# Reshaping a minibinder's interface with BatC

The target is the BatC protein from Bacteroides, possibly a single domain of it: MYISSCKYILSAILLIFTINVAAQKAERDYIRKGNRLFNDSTFVEAEVNYRKALEVNPKSTVSMYNLGNTLSQQQKFKEAMEQYVAASNIEKDKPNKLIFTTIWECFFRRLKIMLKR

The starting design is a 73-residue minibinder: SKRIARKAERLFAEIGRFMRPFVAKPRLTKEDFEELYRQLRKFRERAKKLPPDLRNFFDEVIDVQEIWVASQE

The two are predicted to dock like this:
Amino acid sequence: MYISSCKYILSAILLIFTINVAAQKAERDYIRKGNRLFNDSTFVEAEVNYRKALEVNPKSTVSMYNLGNTLSQQQKFKEAMEQYVAASNIEKDKPNKLIFTTIWECFFRRLKIMLKR
Amino acid sequence: SKRIARKAERLFAEIGRFMRPFVAKPRLTKEDFEELYRQLRKFRERAKKLPPDLRNFFDEVIDVQEIWVASQE
């Protein structure tokens, strides 16, 4: 009775551990691919990979920051701020002055381009 | 026109000048939140008087400010 129950409990623990290890690997692989694409200025494809990392681990603050940076490069500033805020909430920190200033300067640059036309 | 460009540049500068003291504070009061939302609503109304492309631009600017404000609550 006890030996049989321990076997089932141990099998469940091993299955849970294996699922978690595979999920961690998948998240890292998506982040690495996203990083390569970002560095090549392939921002739409980088975004796809960071979003896949977030599907695997919804609490991945690294993926949220990288996605935010990627969205900022695409001038999607509302979505970028949302990702920075999500990461800050998990890290128990508030969006810092640098994030705000960086997005503000991006808005300024976009406005100047729009007004030249 | 140059008149529209000046209005847009002035509005952008005013929003930035308004937000800067609040971003600099380590903590916001209930009165600060009330003032932030009230003034951001007024800025959004001013932007409605601009051509559609500029109106959409300022809607995004103000949306981002409101997301930041909410994150401070």

The site on BatC is mostly helical and hydrophobic. Phe100, Trp104, Phe107 and Phe108 form an aromatic middle, flanked by Leu111, Met114 and Leu115 on one side and Phe77, Met81 and Val85 on another, with charges at Lys78, Arg110 and Lys112. The binder meets this surface with helices 1 and 3. Throughout, residues numbered up to 73 are the binder's, and higher numbers are the target's.

Every structure and outcome here comes from computed predictions, not from measurement. Each step applies its changes to the running best, which is initially the starting design.

## Helix 3 and the loop after helix 1

Step 1, E60Y/V64W/W68N, likely disfavors complex formation by a wide margin. In the starting design, Glu60 hydrogen-bonds to the backbone of target Phe77 and pairs with Arg110, Val64 nestles among Phe77, Lys78, Met81 and Phe107, and Trp68 covers Met81 and Phe100. The variant cannot be placed reliably on BatC, so its contacts are unknown. Crowding at positions 60 and 64 and lost hydrophobic surface at 68 are all plausible causes. The starting design stays.

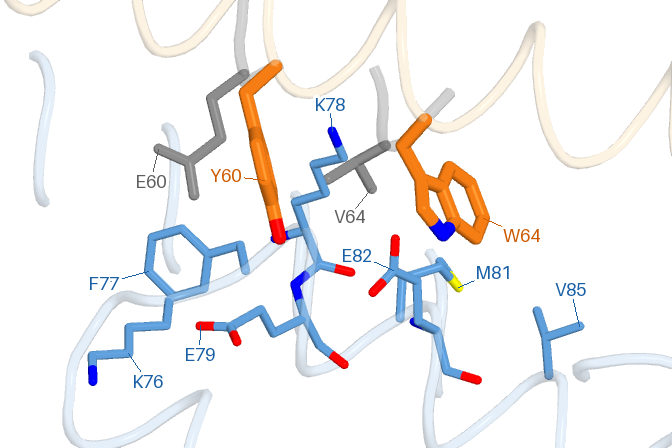
V64W and E60Y are laid onto the earlier design's pose, with old side chains in gray, new ones in orange and target residues, including Phe77, Lys78 and Met81, in blue. Dashes in these pictures mark polar contacts in a single prediction; the text follows the consensus of the predictions, so the two can differ.

Step 2, L54A/V61N/V64I, is predicted to leave the complex about as stable as before. Ala54 gives up leucine's contact with target Leu115 and only grazes Met114, while Asn61 still lies against Trp104 and Phe107. Ile64 keeps valine's partners and also reaches Ile103, but binder Asp63 loses its salt bridge to Lys78. Gains and losses may cancel, and the changes are not kept.

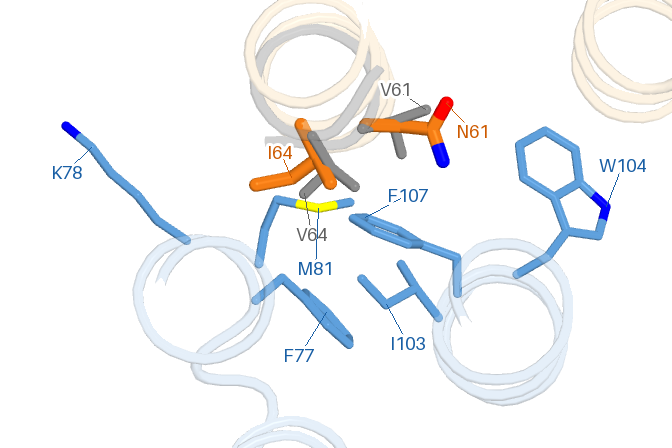
V64I and V61N are shown with target Phe77, Met81, Ile103, Trp104 and Phe107.

In step 3, the R27K/L54I variant is predicted to bind better than the running best. Position 27, in a loop, makes no lasting target contact as arginine or lysine. Ile54 rests on target Leu115, just as leucine did. The contacts therefore do not explain the gain, and neither change can be credited alone. Both are carried forward.

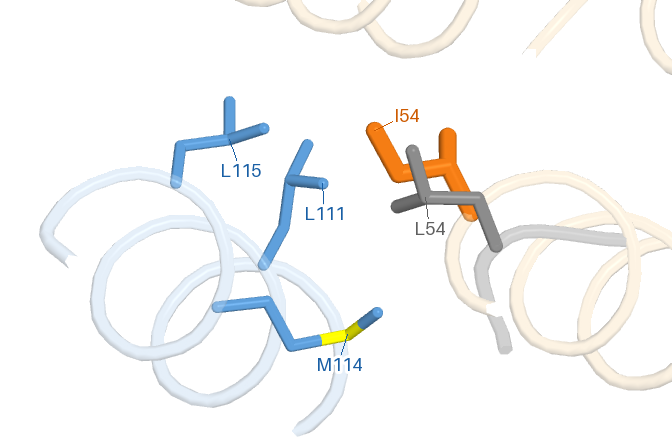
L54I is shown with target Leu111, Met114 and Leu115.

Step 4, S71T/Q72M, likely disfavors complex formation. At the end of helix 3, Thr71 meets target Val85 as serine did. Gln72 only brushed Asn96, and Met72 has similarly faint contact with Lys94 and Asn96. A hydrophobic side chain may gain little at this polar edge, though such similar contacts offer no firm explanation. The changes are dropped.

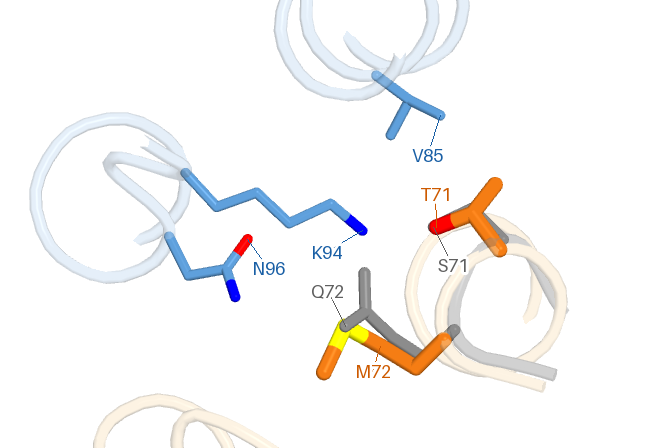
S71T and Q72M are shown with target Val85, Lys94 and Asn96.

## Around target Leu111 and Leu115

The modelled outcome of step 5, E9D/F57K, is a greatly destabilized complex. On helix 1, the shorter Asp9 keeps the salt bridge to target Lys112 but no longer reaches Leu115. On helix 3, Phe57 lay against Phe107, Arg110, Leu111 and Met114. Lys57 retains Phe107 and Met114, but loses Leu111 and brings a positive charge close to Arg110. Repulsion and the missing ring plausibly outweigh a new contact between binder Phe58 and Leu111. The running best stands.

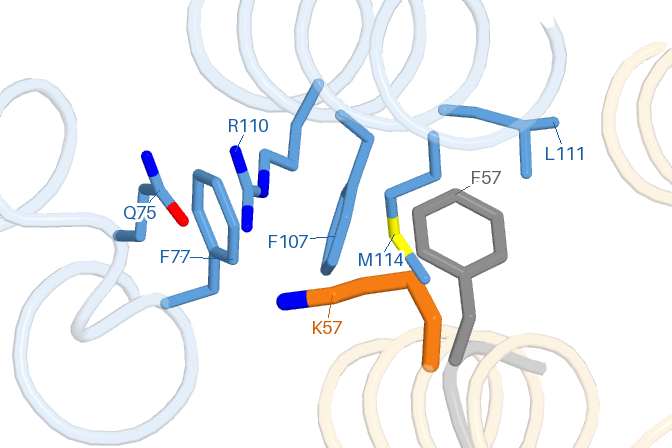
F57K is shown with target Phe107, Arg110, Leu111 and Met114.

Next to the running best, the I54L/F57L/S71I variant of step 6 is expected to bind far worse. Locally, little seems lost: Leu54 adds target Met114, Leu57 keeps phenylalanine's partners, and Ile71 adds Pro95 to Val85. Elsewhere, however, binder Ala8 parts from Leu115, Arg20 from Phe100 and Val64 from Lys78. One reading is that leucine at 57 touches the same neighbors without filling the space as a flat ring does, although the other changes may contribute. None is kept.

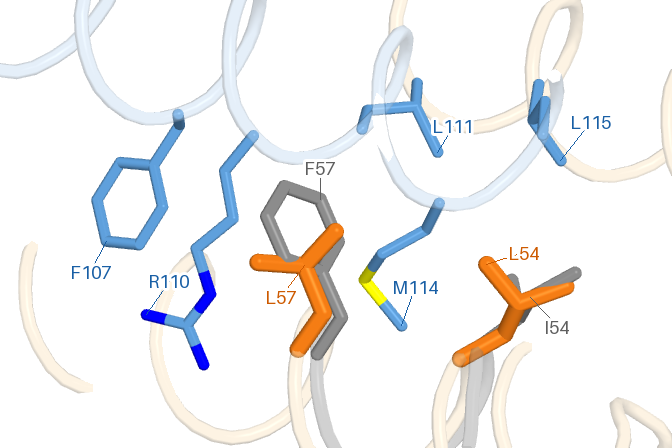
F57L and I54L are shown with target Phe107, Arg110, Leu111, Met114 and Leu115.

Step 7, E9L/R55Q/F58Y, likely favors complex formation. Leu9 gives up the salt bridge to target Lys112 and stays against Leu115. On helix 3, position 55 has no stable target contact before or after, while Tyr58 gains a light touch on Leu111. Binder Glu60 shifts its packing from Phe107 to Phe77, and Val64 loses contact with Ile103. Exposed salt bridges often contribute little because water competes for both charges, so leucine may suit this hydrophobic patch better, but its effect is not isolated. All three changes enter the running best.

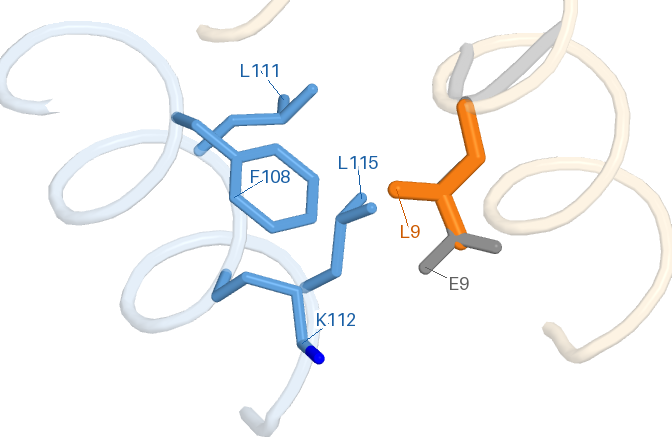
E9L is shown with target Phe108, Leu111, Lys112 and Leu115.

## The binder's outer surface and the target's aromatic middle

Step 8, K2R/K25L/E34A, leaves the computed stability of the complex essentially unchanged. These positions lie in helix 1, the following loop and helix 2, and none holds a contact with BatC in either form. That probably explains why even removing charges matters so little. The changes are not adopted.

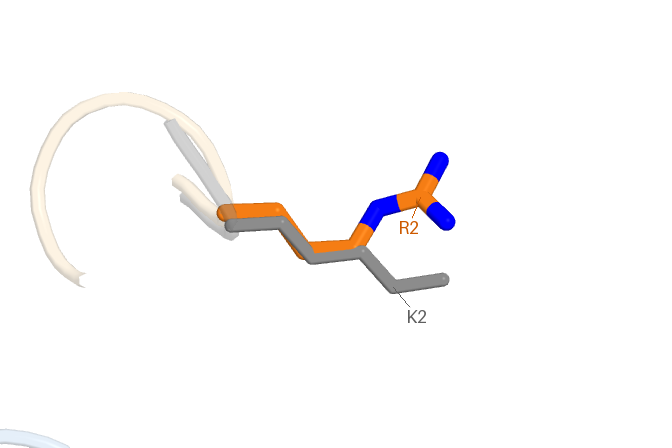
K2R is shown, with no target residue near enough to draw.

In step 9, the G16H/M19Y/F57Q variant is predicted to bind far worse than the running best. On helix 1, His16 leans on target Trp104, which glycine scarcely reached, but Tyr19 loses methionine's hold on Phe100. Gln57 hydrogen-bonds to Arg110 and keeps Phe107 and Met114, while losing Leu111. Other contacts rearrange: binder Leu9 gains Phe108 and Tyr58 settles on Phe107 and Leu111, whereas Phe12 leaves Leu111, Arg20 leaves Phe100 and Glu60 leaves Phe77. The new contacts apparently cannot replace the original hydrophobic fit, and the variant is set aside.

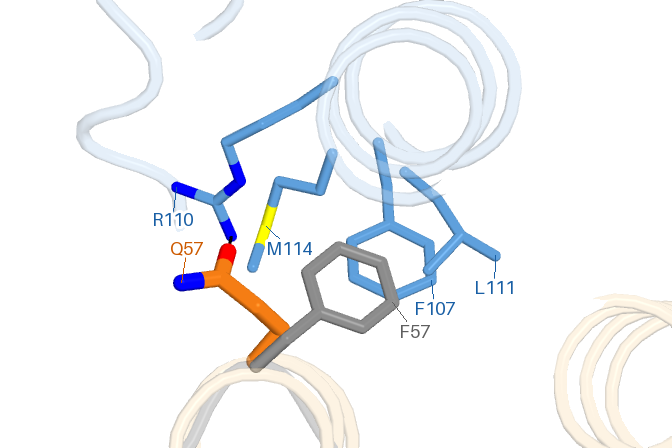
F57Q is shown with target Phe107, Arg110, Leu111 and Met114.

Step 10, K2R/K48A, likely leaves complex formation about where it was. Neither position 2 in helix 1 nor position 48 in helix 2 engages the target steadily, before or after, so there is little at the interface to gain or lose. The running best is retained.

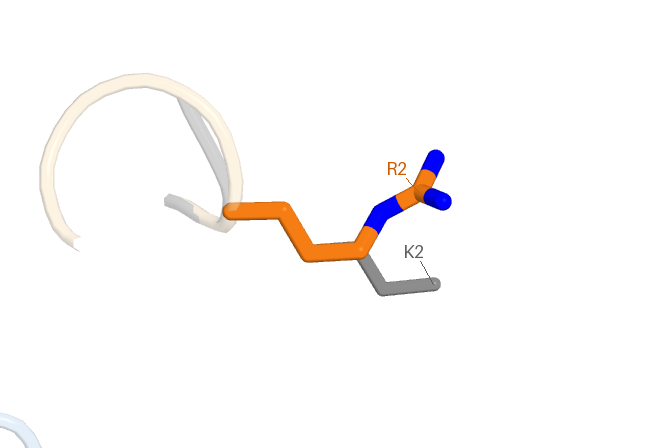
K2R is shown without target residues, as none lies close by.

The predicted outcome of step 11, F12R/F57L/E60K, is a much less stable complex. On helix 1, Arg12 inherits phenylalanine's target neighbors, Trp104, Phe107, Phe108 and Leu111, which puts a charge in hydrophobic surroundings. Leu57 again keeps its partners without the ring, and Lys60 only skims Gln75 and Phe77, where glutamate rested on Phe77. The binder shifts, pulling Met19 and Arg20 off Phe100 and Asp53 off Met114. Burying a charge is usually costly, but any of these changes could contribute. All are discarded.

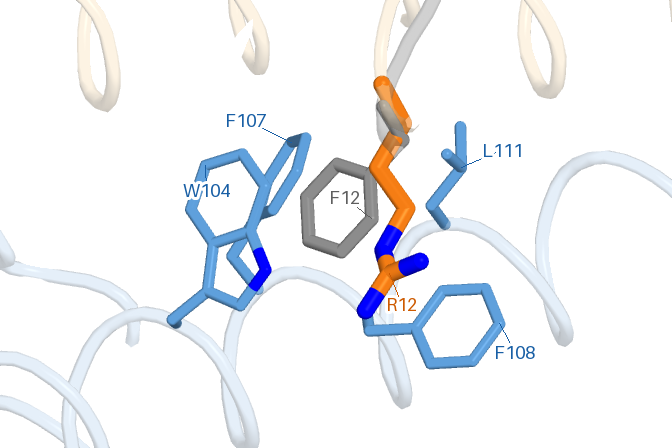
F12R is shown with target Trp104, Phe107, Phe108 and Leu111.

Next to the running best, the E34A/E35R variant of step 12 is expected to bind about equally well. Both positions are in helix 2 and make no persistent target contact in either design. The binder becomes more positive, which suggests that the prediction is fairly insensitive to charge here. Neither change is carried forward.

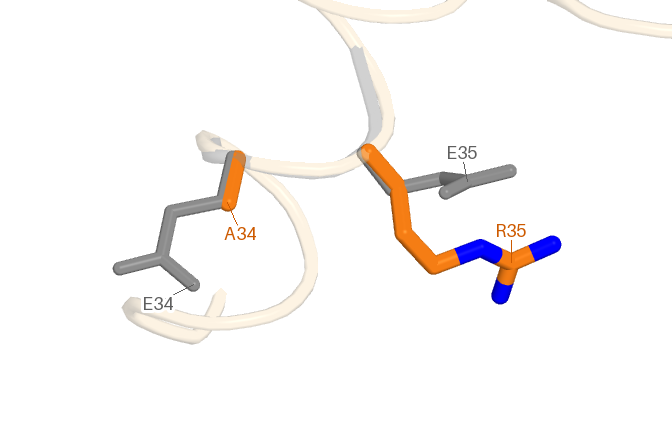
E34A and E35R are shown, with no target residue close enough to include.

## Along helix 3 and the rim of the site

Step 13, A5V/E60Q/I67V, likely disfavors complex formation. Val5 in helix 1 meets target Leu115 as alanine did, and Val67 keeps Lys78 and Met81 while adding Glu82. Gln60 trades glutamate's packing against Phe77 for glancing contacts with Gln75, Phe77 and Phe107, and binder Asp63 loses its salt bridge to Lys78. A looser fit around Phe77 and Lys78 may be responsible, though the same bridge was lost in step 2 without a net penalty. The changes are dropped.

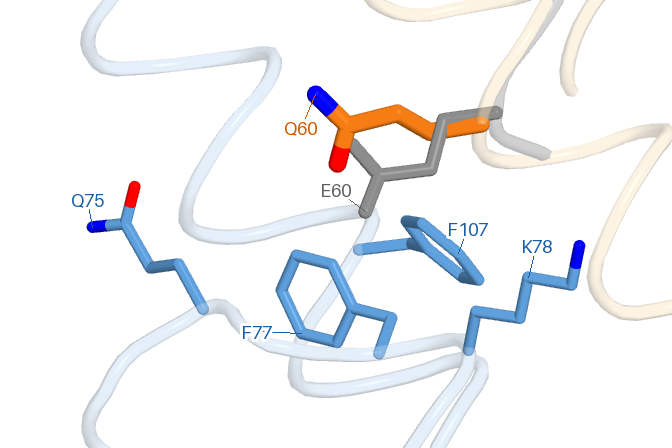
E60Q is shown with target Gln75, Phe77, Lys78 and Phe107.

Step 14, I54L/Q55K/V69I, leaves the modelled complex about as stable as before. Leu54 sits against target Met114 and Leu115, which Ile54 only brushes in the running best, while positions 55 and 69 stay out of steady contact. At target Phe100, binder Trp68 gains a contact and Arg20 loses one. Leucine and isoleucine both seem acceptable at 54, a reason for caution in crediting isoleucine for step 3. The running best stays.

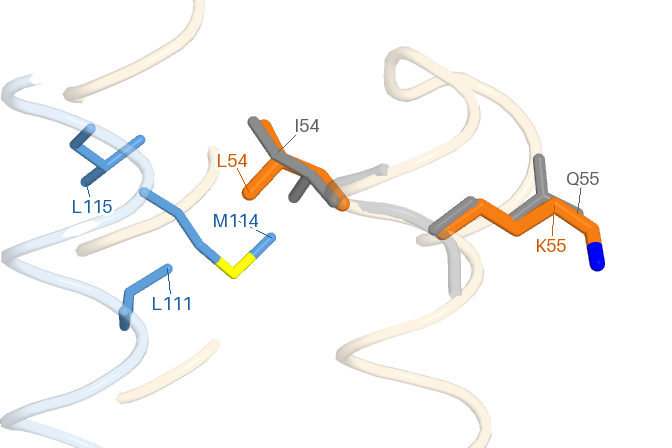
I54L and Q55K are shown with target Leu111, Met114 and Leu115.

In step 15, the D53M/W68L variant is predicted to bind far worse than the running best. Asp53 lay against target Met114, while Trp68 contacted Met81 and Asn96 and hydrogen-bonded to the latter. The variant has no dependable bound arrangement from which to read new contacts. Leucine offers neither tryptophan's broad ring nor its side-chain hydrogen bond, and step 1 fared similarly without Trp68, but D53M may share the responsibility. Neither change is kept.

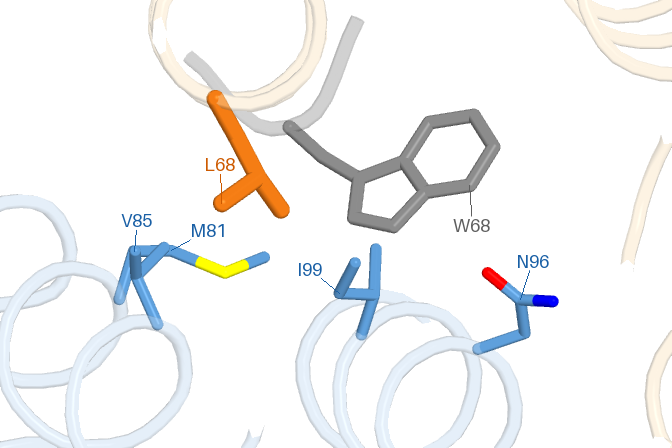
W68L is shown with target Met81, Val85, Asn96 and Ile99.

Step 16, A5L/E60D/Q65V, likely disfavors complex formation. Leu5 keeps alanine's contact with target Leu115. Val65 settles against Phe100, where glutamine lightly touched Phe100, Trp104 and Phe107, but binder Arg20 loses Phe100. The shorter Asp60 forms a salt bridge with Arg110 and gives up Phe77, which suggests that reach may matter at 60 as well as charge. The running best is unchanged.

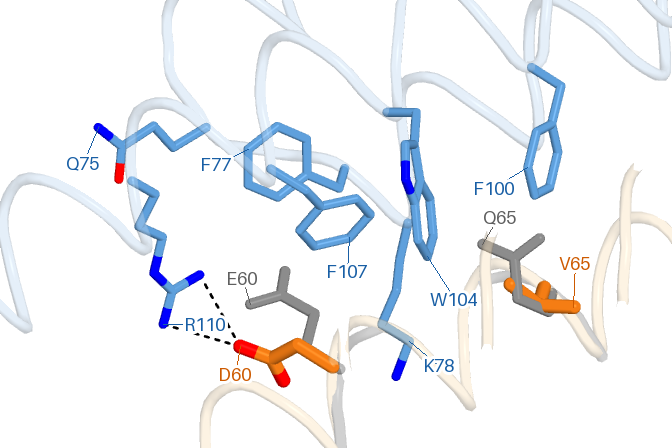
E60D and Q65V are shown with target Phe77, Phe100, Trp104, Phe107 and Arg110.

## The whole interface

The best design overall comes from step 7. It carries E9L/R27K/L54I/R55Q/F58Y, has a confidently modelled interface and is predicted to bind better than the starting design.

Its sequence is: SKRIARKALRLFAEIGRFMRPFVAKPKLTKEDFEELYRQLRKFRERAKKLPPDIQNFYDEVIDVQEIWVASQE

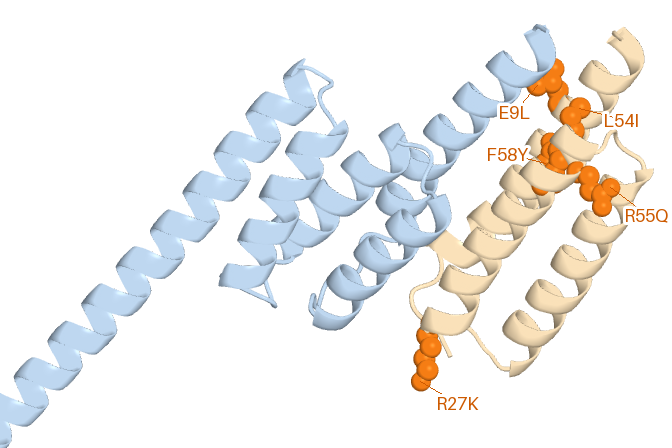
The final complex is shown with BatC in pale blue, the binder in pale orange and the side chains that differ from the start as orange spheres.

The predictions favor a binder that covers BatC's hydrophobic surface with well-fitted aromatic side chains. Phe12 faces target Trp104, Phe107, Phe108 and Leu111; Phe57 sits among Phe107, Arg110, Leu111 and Met114; and Trp68 spans Met81 and Asn96. Every variant that replaces one of these rings fares far worse, although always alongside other changes. Around them, binder Ile15, Met19, Val23, Val61, Val64 and Ile67 supply further hydrophobic packing, with some apparent latitude at 61 and 64.

At the rim, the favored designs have leucine at 9 and isoleucine or leucine at 54 near target Leu115, tyrosine at 58 near Leu111, and glutamate at 60 against Phe77. In the best design, Asp63 also pairs with Lys78. The predictions argue against a charge at 12, smaller or polar replacements at 57 and 68, and probably any of the tested substitutes for Glu60, while variants that alter helix 2 away from the target make little difference.